Minibinder mutations against Cmr5

A histidine sat at the heart of this site, on a largely helical surface of alanines, glycines and larger nonpolar residues, with an arginine to one side. The target was the CRISPR type III-B/RAMP module-associated protein Cmr5 from Desulfobacteria, possibly a single domain of it, and the binder was a 74-residue minibinder. All structures and binding effects here were computed and would take experiments to confirm.

Target sequence: MKTLAQRRSEFVLDQLRTVRGNHTEFEKLTMGLPAMILQNGLGHTLAFLLAKAGNEPNDRHRAAFNIIAGWLREQQVLSEITPAPVMRALSSMDQGKYLTGQREALKVLEWVKRYAKAGLFA

Starting binder: SASAADVSPEQRRRDAEAFRELERQAARRGDLGDVRALREARRSYAESDPELFSLLLFFARQYVSAGKRLAPDL

Predicted complex (target, then binder):
Amino acid sequence: MKTLAQRRSEFVLDQLRTVRGNHTEFEKLTMGLPAMILQNGLGHTLAFLLAKAGNEPNDRHRAAFNIIAGWLREQQVLSEITPAPVMRALSSMDQGKYLTGQREALKVLEWVKRYAKAGLFA
Amino acid sequence: SASAADVSPEQRRRDAEAFRELERQAARRGDLGDVRALREARRSYAESDPELFSLLLFFARQYVSAGKRLAPDL
Repeated sequence: MKTLAQRRSEFVLDQLRTVRGNHTEFEKLTMGLPAMILQNGLGHTLAFLLAKAGNEPNDRHRAAFNIIAGWLREQQVLSEITPAPVMRALSSMDQGKYLTGQREALKVLEWVKRYAKAGLFA
Repeated sequence: SASAADVSPEQRRRDAEAFRELERQAARRGDLGDVRALREARRSYAESDPELFSLLLFFARQYVSAGKRLAPDL
């Protein structure tokens, strides 16, 4: 049985293989996300990522959204990873589940920053 | 299905106007990254996913009304 830290690490390593485009810009984005979550909350941060990504599925902001939402689905905080269902769930989620999701997003982002700094994209 | 939630034509117009107001607010603050993000969201979602567009407005409105930058990157 894997520890939760091992599962976060493995999940992030798999996800970084799918990140397209400028990896330096992705790394810079992920360095700023924890502060944004702490200041503005998880829901606002995910809304920001979707707004920046637009209709570009390979945009770095969409990649960050997919990593966070994907991990929160793995942790059963979210049931889906499609943008509208995700945002609807966050707008109506009870406080305990929301705070669990926010904590897990911060934890998984530590691995994202660590592995992106190490260049583990491919 | 939840993804087919009905957003009336009237609500779509109100949401689009509210987004434009947020764009103007961001422009007045000189937050060019926010202006671009809000314009891109309206272009990408206002017609194709009206429910997502309304949800993005809900979150963006709270953020901007608190006087915070939505998108710190140019």

At the start, the binder's helix 2 lay against target A51 to N55. Helix 3 ran from target R88 to the histidine, H44, and the C-terminal loop reached target M36 and F48. Each variant was made from the running best and compared with it, and all mutations were in the binder.

1. A2I+E51S was a far poorer predicted binder. A2, in the N-terminal loop, had only grazed target R88, while E51 on helix 3 had formed a salt bridge with it. Serine cannot keep that charge pair, but the variant had no reliable pose, and neither mutation was tested alone.

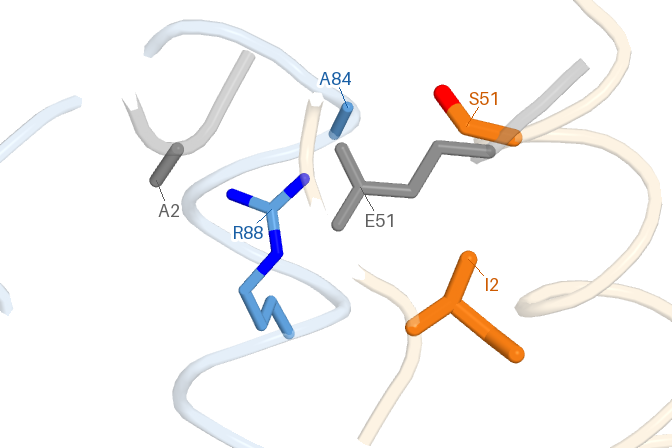
E51S and A2I near target A84 and R88, with old side chains gray, new ones orange and target residues blue. In every panel, a dashed line is a polar contact in that particular model; the text follows the consensus of the predictions, so the two can differ.

2. E51Q was a predicted loss. The salt bridge to target R88 became a hydrogen bond, and helix 2 lost contacts with target K52, G54 and N55. Glutamine is about the size of glutamate, so the negative charge probably mattered.

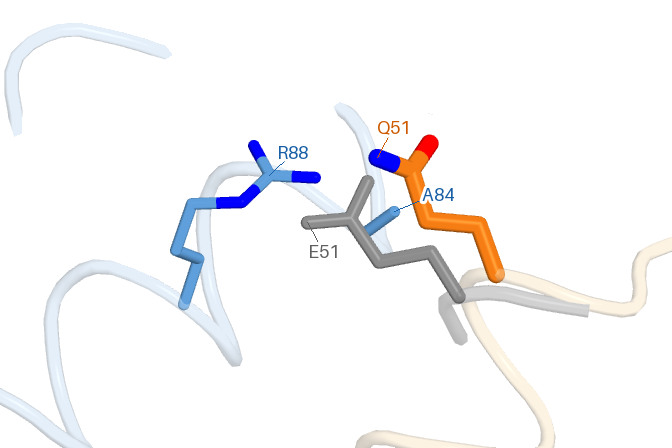
E51Q with target A84 and R88.

3. E40Q+Y45F was a better predicted binder and became the running best. Both helix 2 positions still packed on target G54, although F45 lacked the hydroxyl for tyrosine's hydrogen bonds to the backbone of target L50 and G54. Binder L70 also reached target F48. Ring packing apparently sufficed at 45, but the credit could not be divided between the mutations.

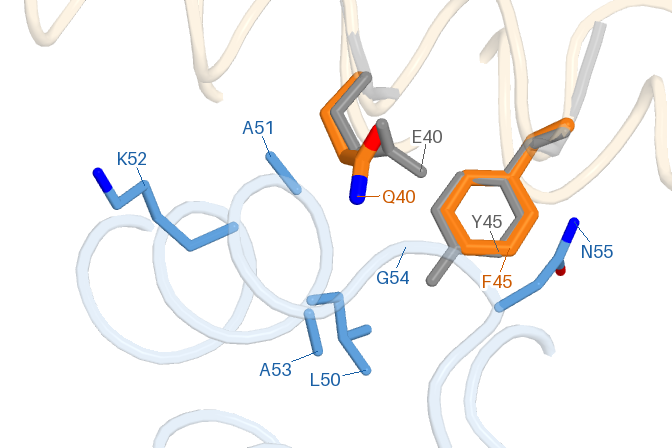
E40Q and Y45F beside target L50 to N55.

4. F45M brought a large predicted loss, and no dependable pose emerged. The ring had rested on target G54. Glycine leaves its backbone exposed, which may suit a flat ring better than a flexible chain.

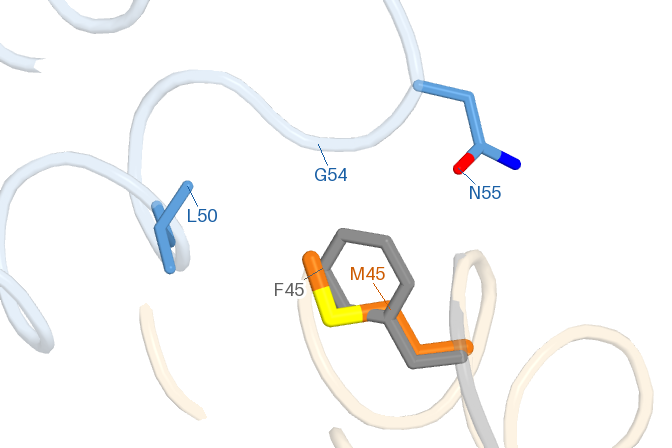
F45M with target L50, G54 and N55.

5. G33S+L55M+F58M was expected to be a weaker binder. On helix 2, position 33 still only brushed target K52. On helix 3, M55 kept target M87 but lost A84 and R88, and M58 scarcely reached target S91, where phenylalanine had packed. Thinner packing was a plausible cause, though no mutation was isolated.

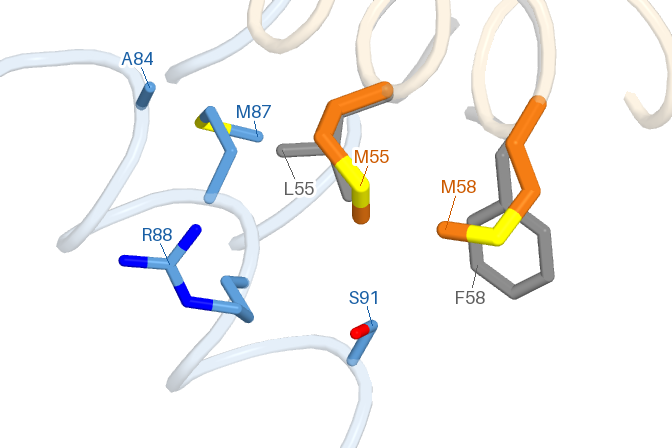
L55M and F58M with target A84, M87, R88 and S91.

6. L74F left predicted binding about the same. The terminal leucine had packed on target L29 and G32 and made a backbone hydrogen bond to target H61. Phenylalanine packed on target G32 and M36 instead, apparently an even trade.

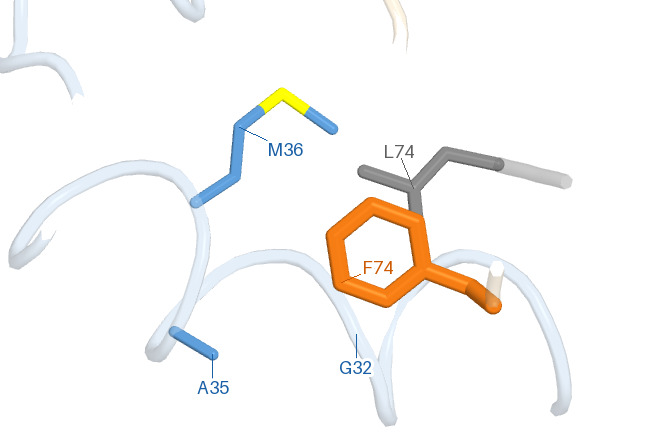
L74F near target G32, A35 and M36, with the old binder laid onto the new pose.

7. S3T made no clear difference to predicted binding. Neither residue at this N-terminal loop position held a steady target contact, and small shifts elsewhere had little net effect.

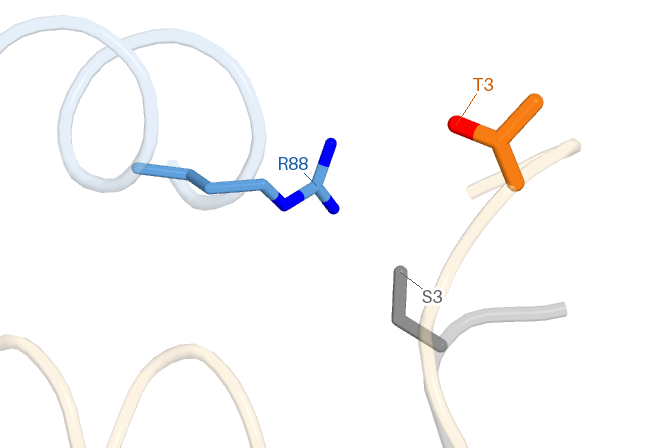
S3T and target R88, with the old binder overlaid on the new pose.

8. P72A was also predicted to be neutral. In the running best this loop proline had no lasting target contact, and alanine made none either.

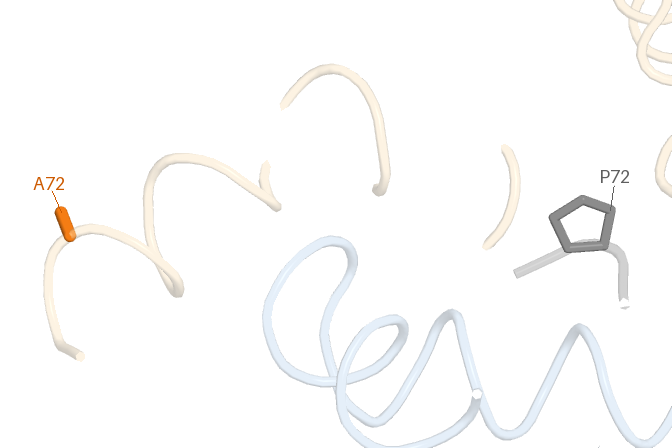
P72A with the old binder overlaid on the new pose and no target residue close enough to draw.

9. A60F gave a predicted gain and was carried forward. The alanine on helix 3 had made no steady contact, whereas the ring packed on target A47, F48 and A51. Binder L70 also gained backbone hydrogen bonds to target N40 and H44. The ring probably covered nonpolar surface that alanine was too short to reach.

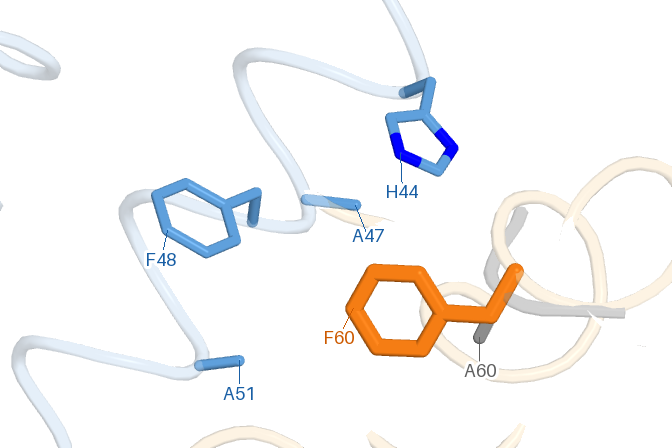
A60F with target H44, A47, F48 and A51.

10. L70S left predicted binding essentially unchanged. The loop leucine had packed on target H44 and made the backbone hydrogen bonds just described, while serine only skimmed target M36, N40 and H44. New helix 2 contacts with target F48 and A51 may have compensated.

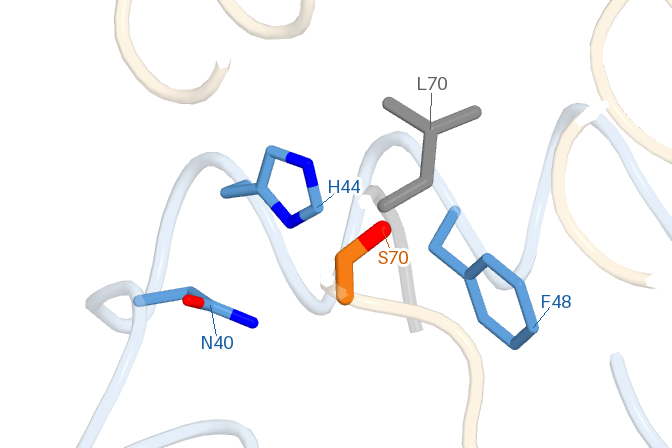
L70S with target N40, H44 and F48.

11. A41I+Y63F was a poorer predicted binder. On helix 2, I41 packed on target A51 as alanine had. On helix 3, F63 stayed on target N40 and H44 but lost tyrosine's hydrogen bond to the N40 backbone. Binder L70 lost contacts with the same residues. Either mutation could have been responsible.

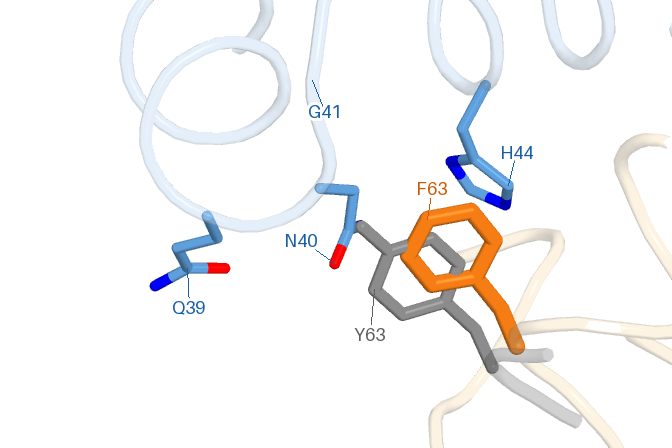
Y63F with target Q39, N40, G41 and H44.

12. L56I+F60T+Y63F was a predicted loss. Branched I56 only grazed target A47 and L50, where leucine had packed, and T60 gave up the ring's hold on target A47, F48 and A51. F63 again lacked the hydrogen bond to target N40. Reduced nonpolar packing by helix 3 probably contributed.

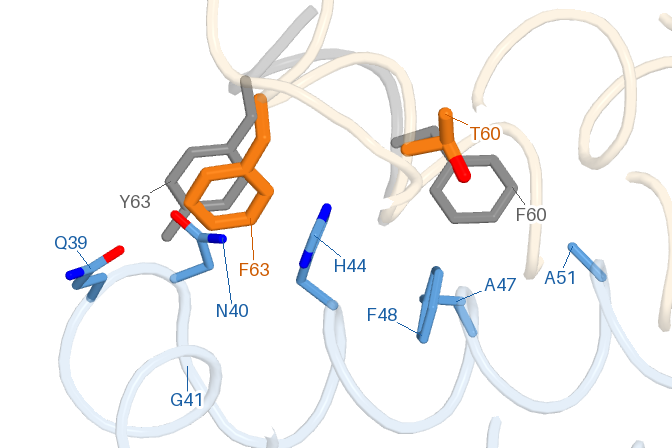
Y63F and F60T with target N40, H44, A47, F48 and A51.

13. A41I+F45N was expected to be a much weaker binder. I41 still packed on target A51, and N45 traded packing on target G54 for a hydrogen bond to the A51 backbone. Binder Q40 and S44 also came off G54. Together with F45M, this pointed to a need for the ring, though A41I may have added to the loss.

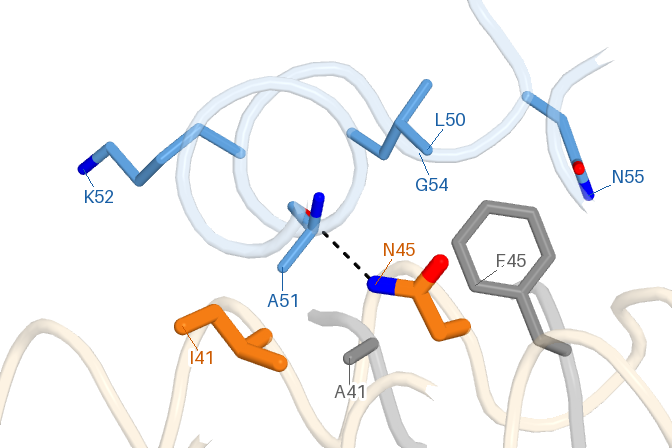
F45N and A41I with target L50, A51, K52, G54 and N55.

14. L55D caused a large predicted loss. Leucine had packed on target A84, M87 and R88. Aspartate kept M87 and formed a salt bridge with R88 but lost A84, and binder L52 came off target M87. Placing a short, charged group against this nonpolar patch probably cost more than the bridge returned.

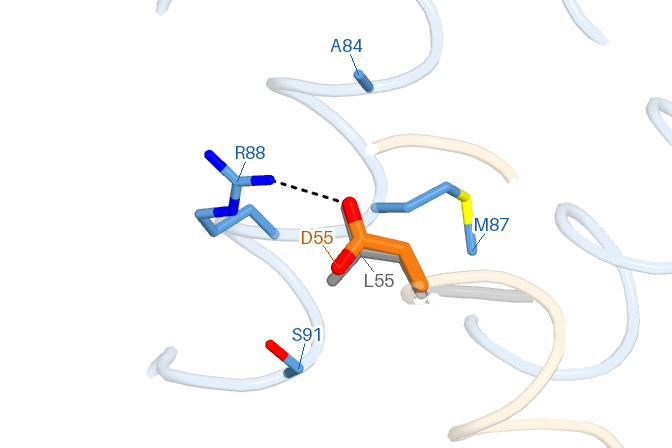
L55D with target A84, M87, R88 and S91.

15. A4G was about level with the running best in predicted binding. Neither alanine nor glycine made a steady target contact from this N-terminal loop position.

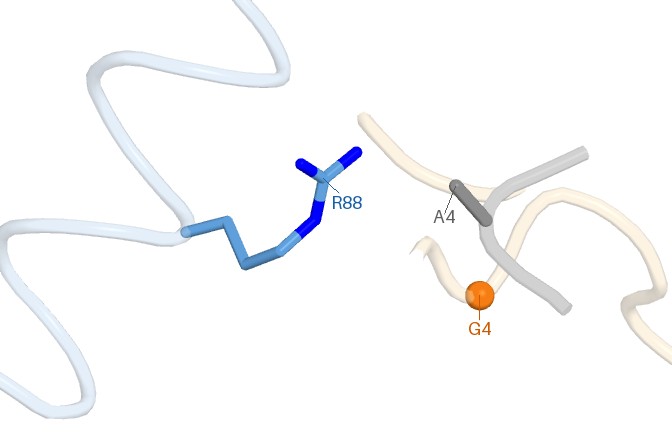
A4G and target R88.

16. L56F was a poorer predicted binder. Leucine had packed on target A47 and L50, while the ring left L50 and lay on target H44, A47 and A51. Helix 2 made new contacts at target A51 but lost packing on K52 and G54, suggesting that the extra bulk nudged it aside.

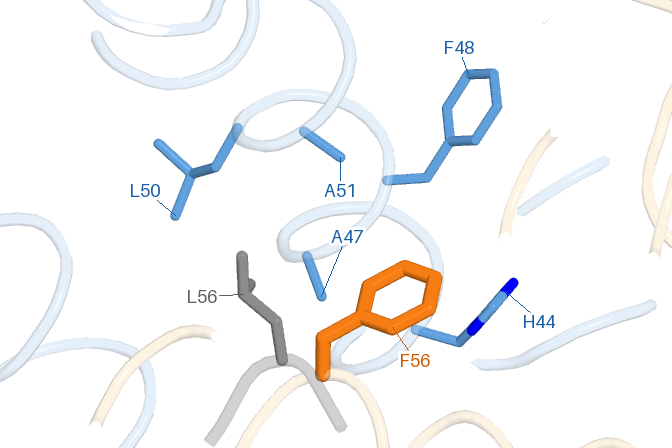
L56F with target H44, A47, F48, L50 and A51.

17. D31L+A37L+Y63M was expected to be a stronger binder and became the running best. Loop position 31 had no steady contact before or after. On helix 2, L37 extended alanine's packing on target K52 to F48 and A51, while binder F60 came off F48. M63 kept the packing on target N40 and H44 without tyrosine's hydrogen bond. The wider reach of L37 was a plausible cause, but it was not tested alone.

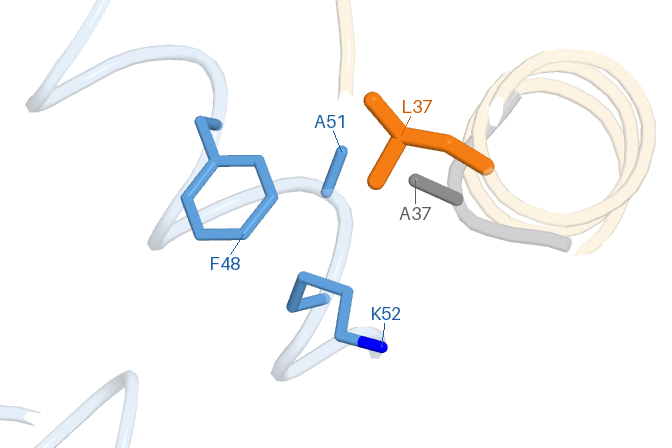
A37L with target F48, A51 and K52.

18. L55I+L70F was a predicted loss. I55 kept target M87 and R88 but lost A84. F70 gave up leucine's packing and backbone hydrogen bond at target H44, only brushing target M36, N40 and F48. Binder L56 and F60 also lost packing, and the two mutations' effects could not be separated.

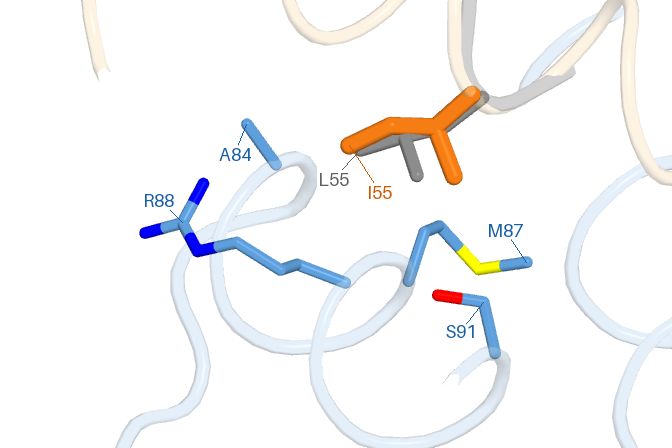
L55I with target A84, M87, R88 and S91.

19. L55K was comparable to the running best in predicted binding and was not kept. Lysine packed on target M87 and R88, presumably through its long carbon chain. It lost target A84, but binder E51 gained packing on A84 and R88, which may have compensated.

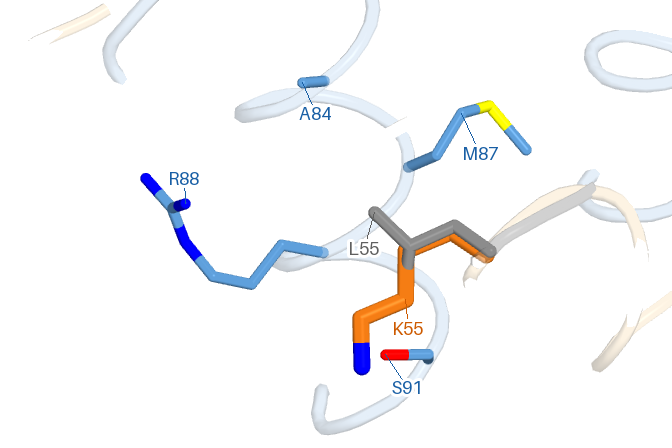
L55K with target A84, M87, R88 and S91.

The overall best was variant 17, which carried D31L+A37L+E40Q+Y45F+A60F+Y63M. It was a far better predicted binder than the start, with a confidently modelled interface.

Final binder: SASAADVSPEQRRRDAEAFRELERQAARRGLLGDVRLLRQARRSFAESDPELFSLLLFFFRQMVSAGKRLAPDL

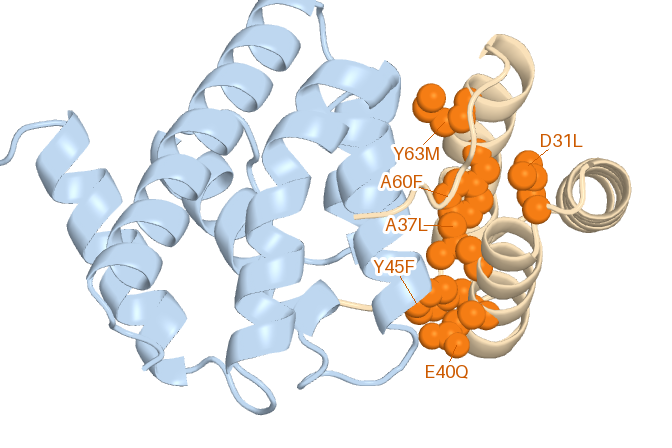
The final complex, with the target pale blue, the binder pale orange and side chains that differ from the start as orange spheres.

The predictions favored broad nonpolar packing with a charge pair at one edge. On helix 3, they favored glutamate at 51 opposite target R88, leucine at 56 on target A47 and L50, and phenylalanine at 60 over target A47 and A51. Position 55 suited leucine, or lysine, against target M87 and R88. Binder L52 and F59, never mutated, also packed on target M87, with F58 nearby on target S91.

On helix 2, the predictions favored an aromatic ring at 45 over target G54. Leucine at 37 on target F48, A51 and K52, glutamine at 40, and methionine at 63 on target N40 and H44 were supported only in combination with other mutations.

The changes to avoid, by these predictions, were removing the charge at 51, removing the ring at 45, putting aspartate at 55 and enlarging 56 to phenylalanine. A new hydrogen bond or salt bridge did not make up for lost packing at 45 or 55, and single mutations in the terminal loops made little predicted difference.